# A minibinder against YoeB, one side chain at a time

A phenylalanine on a loop of YoeB, a bacterial endoribonuclease, marked the site addressed by this 93-residue minibinder. Beside it lay a helical surface where leucines mingled with lysines and an arginine. All structures here were computed rather than measured, so every effect on binding should be read as a prediction.

Target sequence: MTWKIEFSRNTLKDAKKLKSAKLDGNLKELLNILKSNPYEPPYEKLSGNLKGYYSRRINIKHRLVYRVDDNNKTIKILSVWSHYE

Starting binder sequence: NEELEEKRKRELESPLFNRVADMIQWGLGNVTPENAKKVADEFLKDFDKLSIFQAEAILIFLEMFNVDGAKFPIELMRVLRPMIAEKKKAAAQ

Predicted complex (target, then binder):
Amino acid sequence: MTWKIEFSRNTLKDAKKLKSAKLDGNLKELLNILKSNPYEPPYEKLSGNLKGYYSRRINIKHRLVYRVDDNNKTIKILSVWSHYE
Amino acid sequence: NEELEEKRKRELESPLFNRVADMIQWGLGNVTPENAKKVADEFLKDFDKLSIFQAEAILIFLEMFNVDGAKFPIELMRVLRPMIAEKKKAAAQ
């Protein structure tokens, strides 16, 4: 079973940053995992203003933030350049 | 060089770049495999207006995020790669 991935315009702006930081390989691998099963651990369910969203680490500093639409089998990427604090 | 880096950052925030990025986002959500080549060919004139830096940002995005091997991103890259090469050739003259 394969999930569809949707990207935002902000993701397009961040692609060059990810390449420059040499995180493009990490991101591609993570996206392949999500395409196969967005619920395969490890992930974090977010709360507060981001309730309903999920997060997975790209590296120690950056997270992929996304939403899962089960009805359409679609993963909607919100951010690829989010930082931990 | 800080001036070059600031110029490049502003290019990724320009109205032209934002408009092309919005068109791509729309296409990723709406273009069917059957229409992919035709719609991608229509991007040629918009891509031609971009700087090398802007065009490379789009290419890197398409290469990085097309994990599905979807046809529309593939057709966009087919149009974009030769244009980037041509822009670089012209800049070297």

That phenylalanine was the target's F7. In the starting model, helix 2 of the binder lay against target residues S8, R9, L12 and K13. Helix 4 covered the surface from F7 across to K19 and L31, and the loop after it reached the target's K35. Each variant carried one mutation in the binder and was compared with the parent, meaning the best design up to that point.

## Helix 4 and the surface around F7

Predicted affinity class for F61L: severely compromised. In the parent, F61 on helix 4 rested against the target's F7, T11, L12 and A15, whereas the leucine variant could not be placed reliably on the target. Leucine is hydrophobic too, but it is smaller and lacks a flat ring, so this patch probably needed the shape of phenylalanine as well as its nonpolar character.

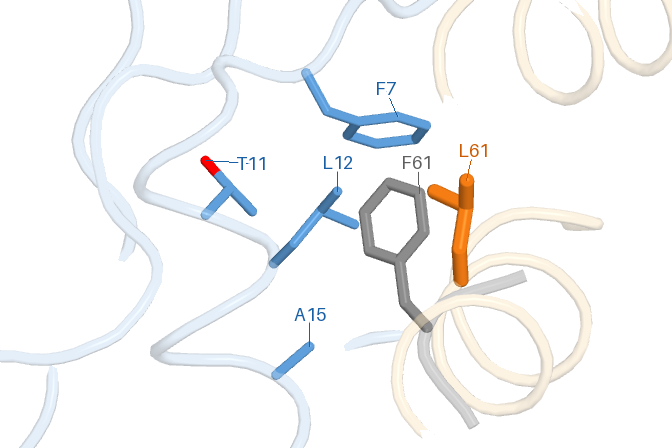
F61L, with the old side chain in gray, the new one in orange, and target residues F7, T11, L12 and A15 in blue. The close-ups each come from a single predicted structure, whose polar contacts are dashed; some don't hold up in repeat predictions, and the text doesn't count them.

Summary for E63R: a predicted setback. E63, also on helix 4, had no lasting contact with the target, yet arginine there left the binding mode uncertain. No lost contact explained this. One possibility was electrostatic, since the mutation turned a negative charge positive near a lysine-rich surface.

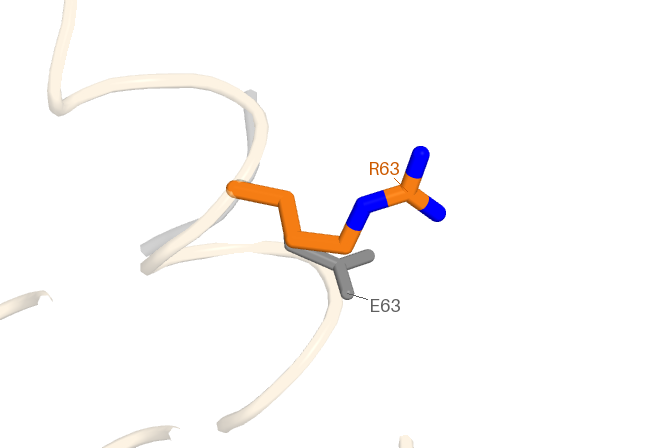
E63R on the binder, with no target residue near enough to be drawn.

A57F was expected to weaken binding greatly. The small A57 on helix 4 sat against the target's K16, and with phenylalanine in its place no dependable complex emerged. An alanine at an interface often marks a spot where the partners approach closely, so the ring may simply have had no room.

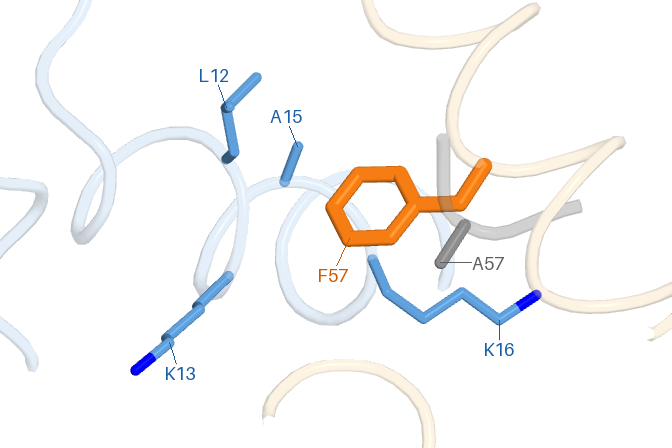
A57F beside target residues L12, K13, A15 and K16.

Had the binder taken on M64L, the predicted result would have been essentially no change in binding. From helix 4, methionine reached the target's A15, L18, K19, D24 and L27, while the shorter, branched leucine kept only A15 and D24. The extra reach apparently added little, but leucine offered no advantage and M64 stayed.

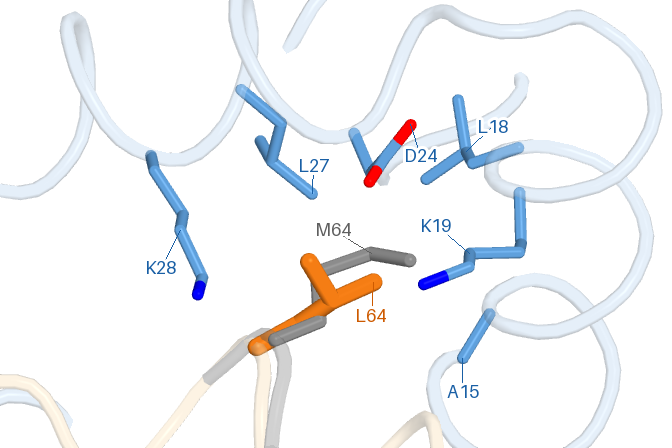
M64L among target residues A15, L18, K19, D24, L27 and K28.

Computed affinity class for F65N: badly compromised. F65 on helix 4 had lain against the target's F7, T11, L27, L31 and V80, and the asparagine variant found no convincing position on the target. An amide is costly to bury without hydrogen-bond partners, which may have made it a poor match for this largely nonpolar patch.

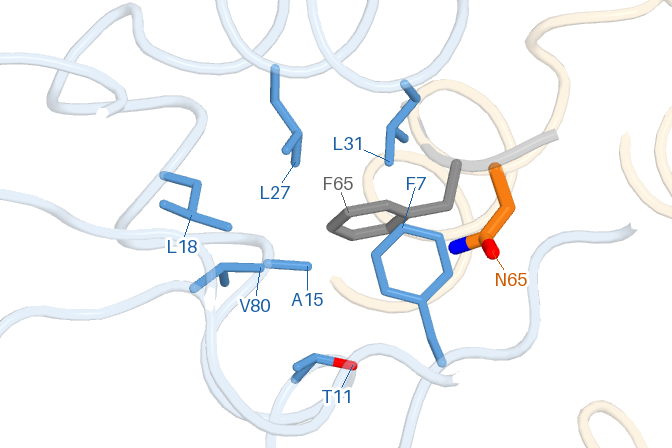
F65N with target residues including F7, T11, L27, L31 and V80.

## The rim of the interface

Summary for F53A: a neutral change in predicted binding. F53 on helix 4 had leaned on the target's K16, while alanine made no regular contact. Elsewhere, the binder's A21 and D22 stopped packing against R9 and its A57 left K16, while its V67 picked up the target's K28. The ring seemed dispensable, though the parent retained it.

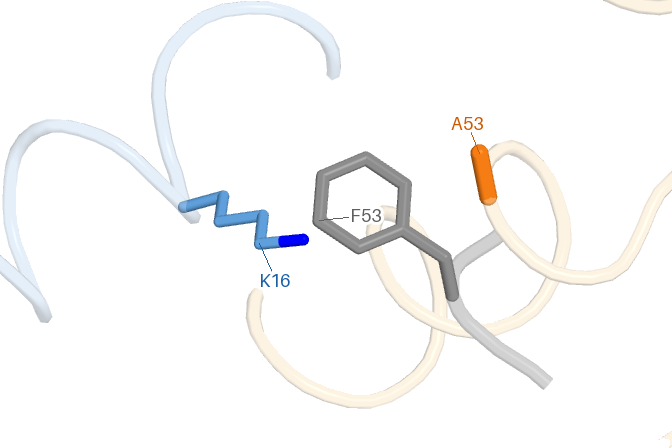
F53A next to the target's K16.

W26E was expected to leave binding much as it was. Neither tryptophan nor glutamate at this helix 2 position engaged the target consistently, which probably explained why so drastic a change in chemistry mattered so little. The starting design remained the parent.

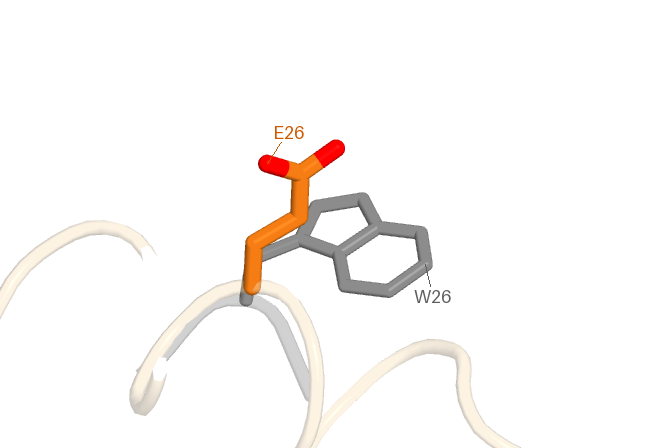
W26E on the binder, with no target residue close enough to appear.

## The target-facing side of helix 4

With F65T in the binder, the predicted result was an improvement in binding, and this variant became the parent. Threonine kept contact with the target's F7 and L31 but gave up T11, L27 and V80. In the neighboring loop, the binder's V67 gained the target's K28 and N32. On helix 2, N18 lost its hydrogen bond to K13, and D22 no longer packed against R9.

A smaller residue may have let the loop settle closer to the target. Size could not be the whole explanation, given how asparagine had fared. Threonine's branched side chain carries a methyl group, which plausibly preserved some nonpolar packing that asparagine could not supply.

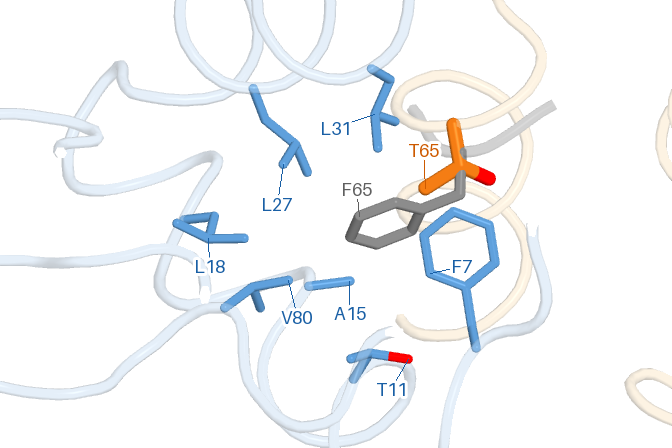
F65T amid target residues F7, T11, A15, L18, L27, L31 and V80.

Predicted affinity class for A57F, tried on the new parent: severely compromised again. Alanine still touched the target's K16, and phenylalanine again left the complex without a trustworthy arrangement. Removing bulk at position 65 had apparently made no room for it at position 57.

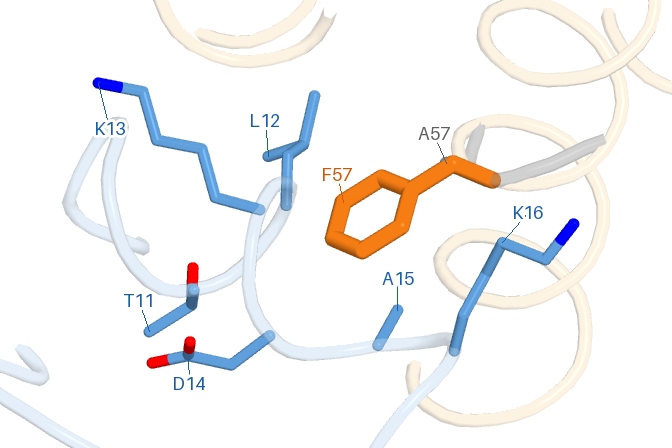
A57F laid onto the earlier design's pose, with target residues T11 through K16.

Summary for A57T: a large predicted improvement, carried forward in the parent. Where alanine had touched the target's K16, threonine met L12 and K13. Helix 2 also engaged K13 more fully, as the binder's F17 came to rest on it and N18 recovered its hydrogen bond. A modest, branched side chain seemed to fill a space that alanine had left open and phenylalanine had overfilled.

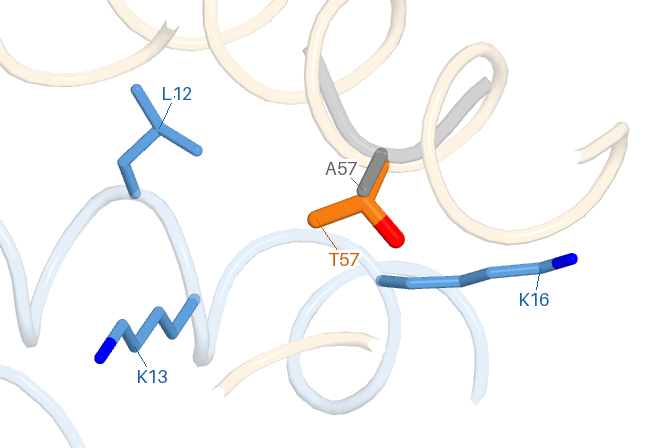
A57T facing target residues L12, K13 and K16.

T65F, a return to the starting residue, was expected to weaken binding. The ring kept threonine's contacts with the target's F7 and L31 and added T11, L18 and L27, but the binder's F61 lost its own contact with T11. The two rings, one helical turn apart, may have competed for space. Touching more of the target did not guarantee a better fit, and T65 stayed.

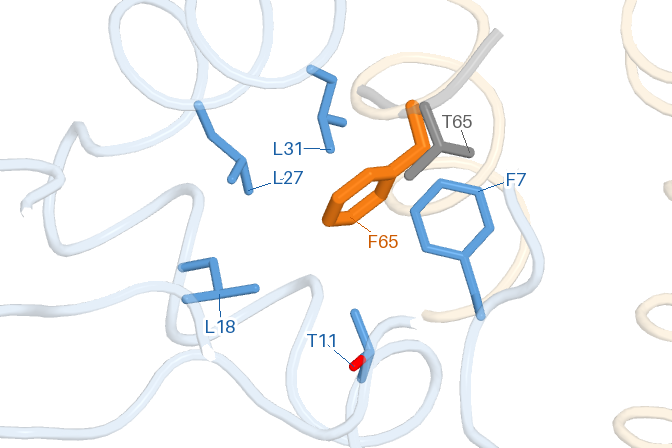
T65F with target residues F7, T11, L18, L27 and L31.

Had this parent taken on F61L, the modeled result would have been a large loss of binding. F61 lay against the target's F7, T11 and L12, and leucine once more gave no well-defined complex. The threonines at positions 57 and 65 had evidently not eased the need for this ring.

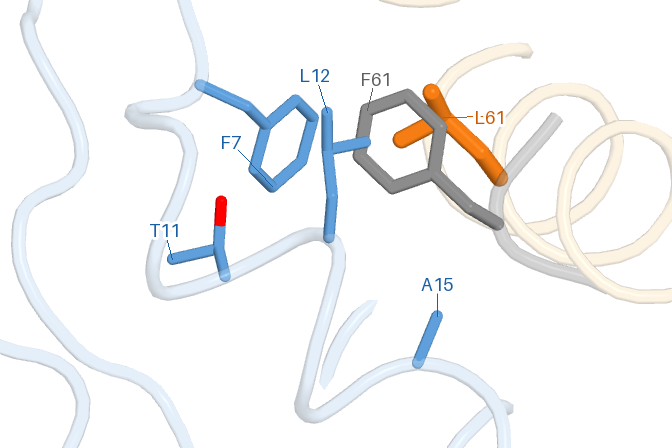
F61L against target residues F7, T11, L12 and A15.

## Both helices along the target's R9 to K19 stretch

Modeled affinity class for D22L: compromised. D22 on helix 2 had formed a salt bridge with the target's R9. Leucine could lie against the arginine but could not pair with its charge, and the binder's N18 also lost its packing on R9. Nonpolar contact appeared to be an inadequate substitute for the ion pair, and D22 was kept.

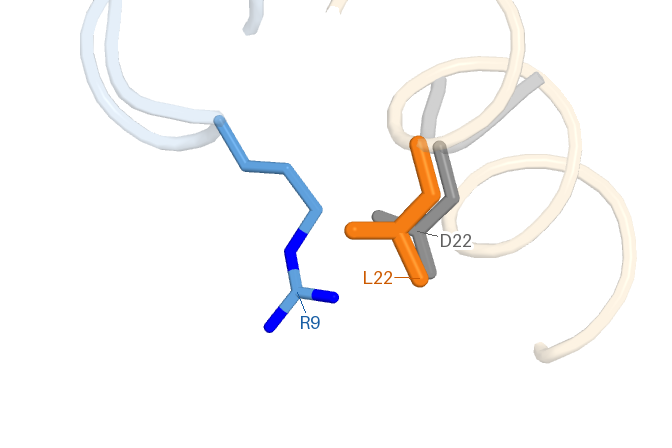
D22L beside the target's R9.

Summary for F61R: a major predicted setback. The phenylalanine's contacts with the target's F7, T11 and L12 gave way to a model with no settled binding mode. Arginine had ample length, but it would have brought a positive charge into a mostly nonpolar patch on an already basic surface, a likely reason for the result.

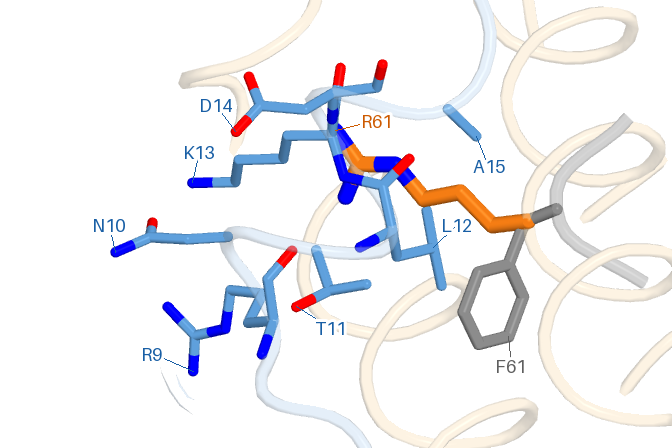
F61R laid onto the earlier design's pose, with target residues R9 through A15.

E63D was expected to leave binding about the same. Glutamate had only grazed the target's K19 and K28, and the shorter aspartate grazed K28 alone. A backbone hydrogen bond appeared from the binder's G29 to the target's K4 without clear benefit, and the parent kept E63. Set beside E63R, this suggested that charge mattered more than length here.

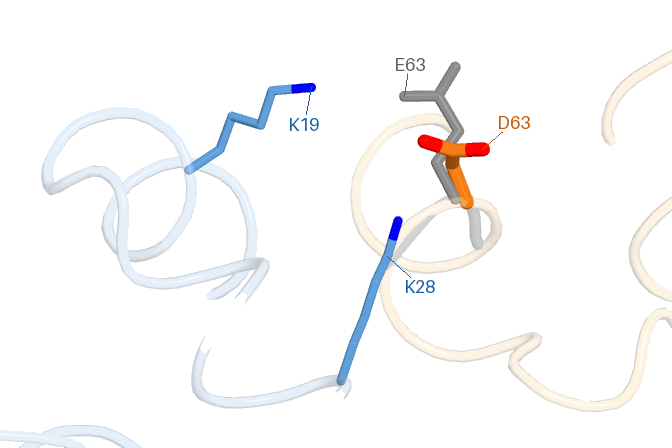
E63D near target residues K19 and K28.

Had the binder taken on T57W, predicted binding would have fallen sharply. Threonine had nestled against the target's L12 and K13, whereas the tryptophan variant could not be positioned with any certainty. This agreed with both A57F variants and pointed to a space too tight for an aromatic ring.

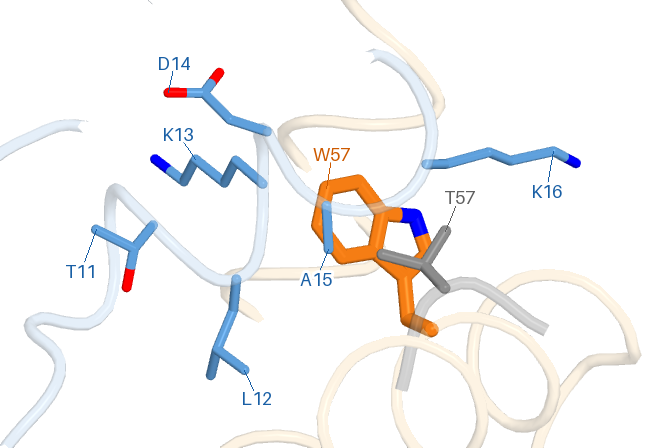
T57W with target residues T11 through K16.

## Around the target's F7 loop and L12

Predicted affinity class for Q25L: improved, making this variant the parent. Q25 on helix 2 had made a hydrogen bond to the backbone of the target's F7. Leucine gave that up and instead packed along F7, S8, R9 and L12, while the binder's A21 also gained the target's L12. A hydrogen bond near solvent often yields little because water can replace it, so covering nonpolar surface was probably the better trade.

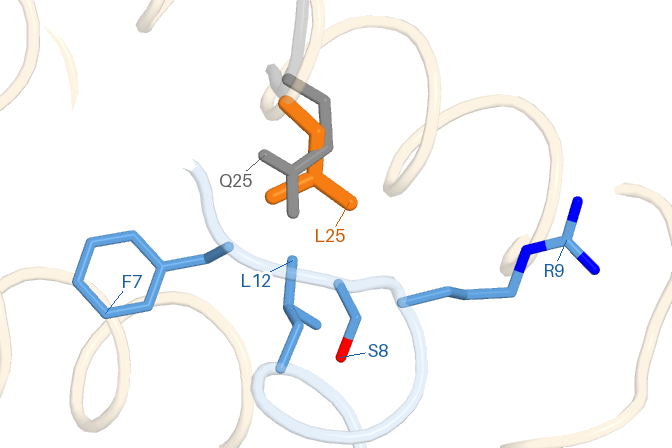
Q25L alongside target residues F7, S8, R9 and L12.

Summary for F17H: a setback in computed binding. F17 on helix 2 had pressed against the target's L12 and K13, while histidine only brushed that leucine. The target's K13 also lost its hydrogen bonds with N18 and with the backbone of the binder's own L12, and the binder's L25 parted from the target's L12. The smaller, more polar ring seemed unable to support these neighboring contacts, and F17 stayed.

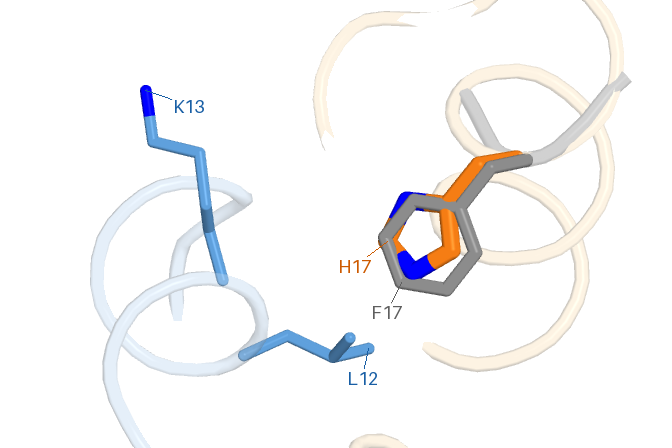
F17H facing target residues L12 and K13.

T57V was expected to leave binding roughly unchanged. Valine on helix 4 kept threonine's contacts with the target's L12 and K13 and added K16. The two side chains have nearly the same shape, but valine has a methyl in place of the hydroxyl. The earlier gain at this position therefore probably came from size and branching more than from hydrogen bonding. The parent kept T57.

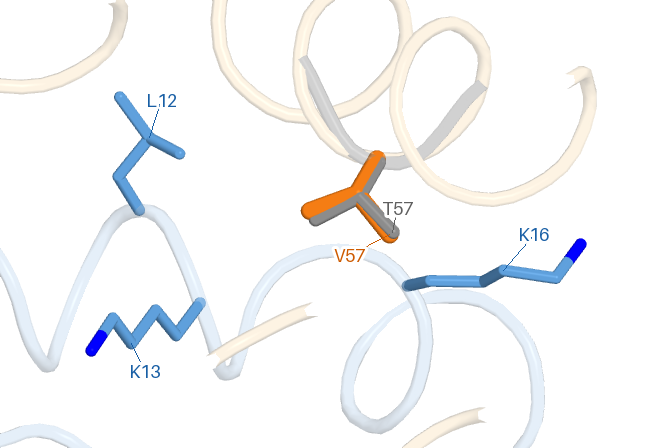
T57V with target residues L12, K13 and K16.

## The interface as a whole

The best design combined Q25L, A57T and F65T. It was predicted to bind far better than the start, and its interface was modeled with confidence.

Final binder sequence: NEELEEKRKRELESPLFNRVADMILWGLGNVTPENAKKVADEFLKDFDKLSIFQAETILIFLEMTNVDGAKFPIELMRVLRPMIAEKKKAAAQ

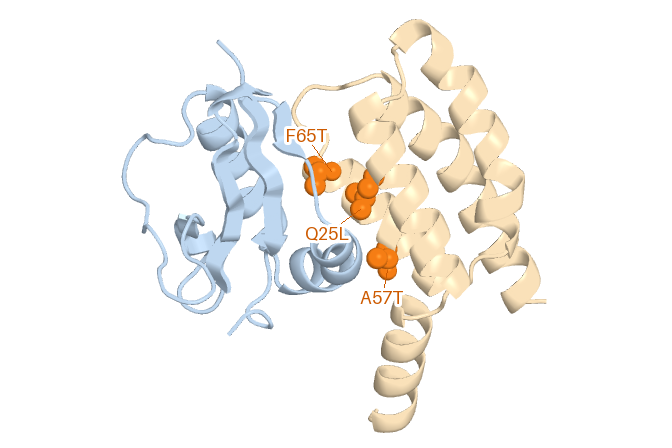
The whole final complex, with the target in pale blue, the binder in pale orange, and the side chains changed by Q25L, A57T and F65T as orange spheres.

The predictions favored a binder that covered the target's F7 and L12 with well-fitted nonpolar side chains: phenylalanine at binder positions 61 and 17, and leucine at 25. On either side of F61 they favored small, branched residues, with threonine or valine at 57 and threonine at 65. Positions 26, 53 and 64 tolerated the substitutions tried.

Around that center, the models favored acidic residues facing the basic target, with D22 paired to R9 and either glutamate or aspartate at binder position 63. The binder's E56 and D68 also formed salt bridges, with the target's K16 and K35 respectively, although no variant tested them. The changes to avoid, according to the predictions, were aromatic bulk at 57, asparagine or a return to phenylalanine at 65, leucine or arginine at 61, histidine at 17, loss of the charge at 22, and its reversal at 63.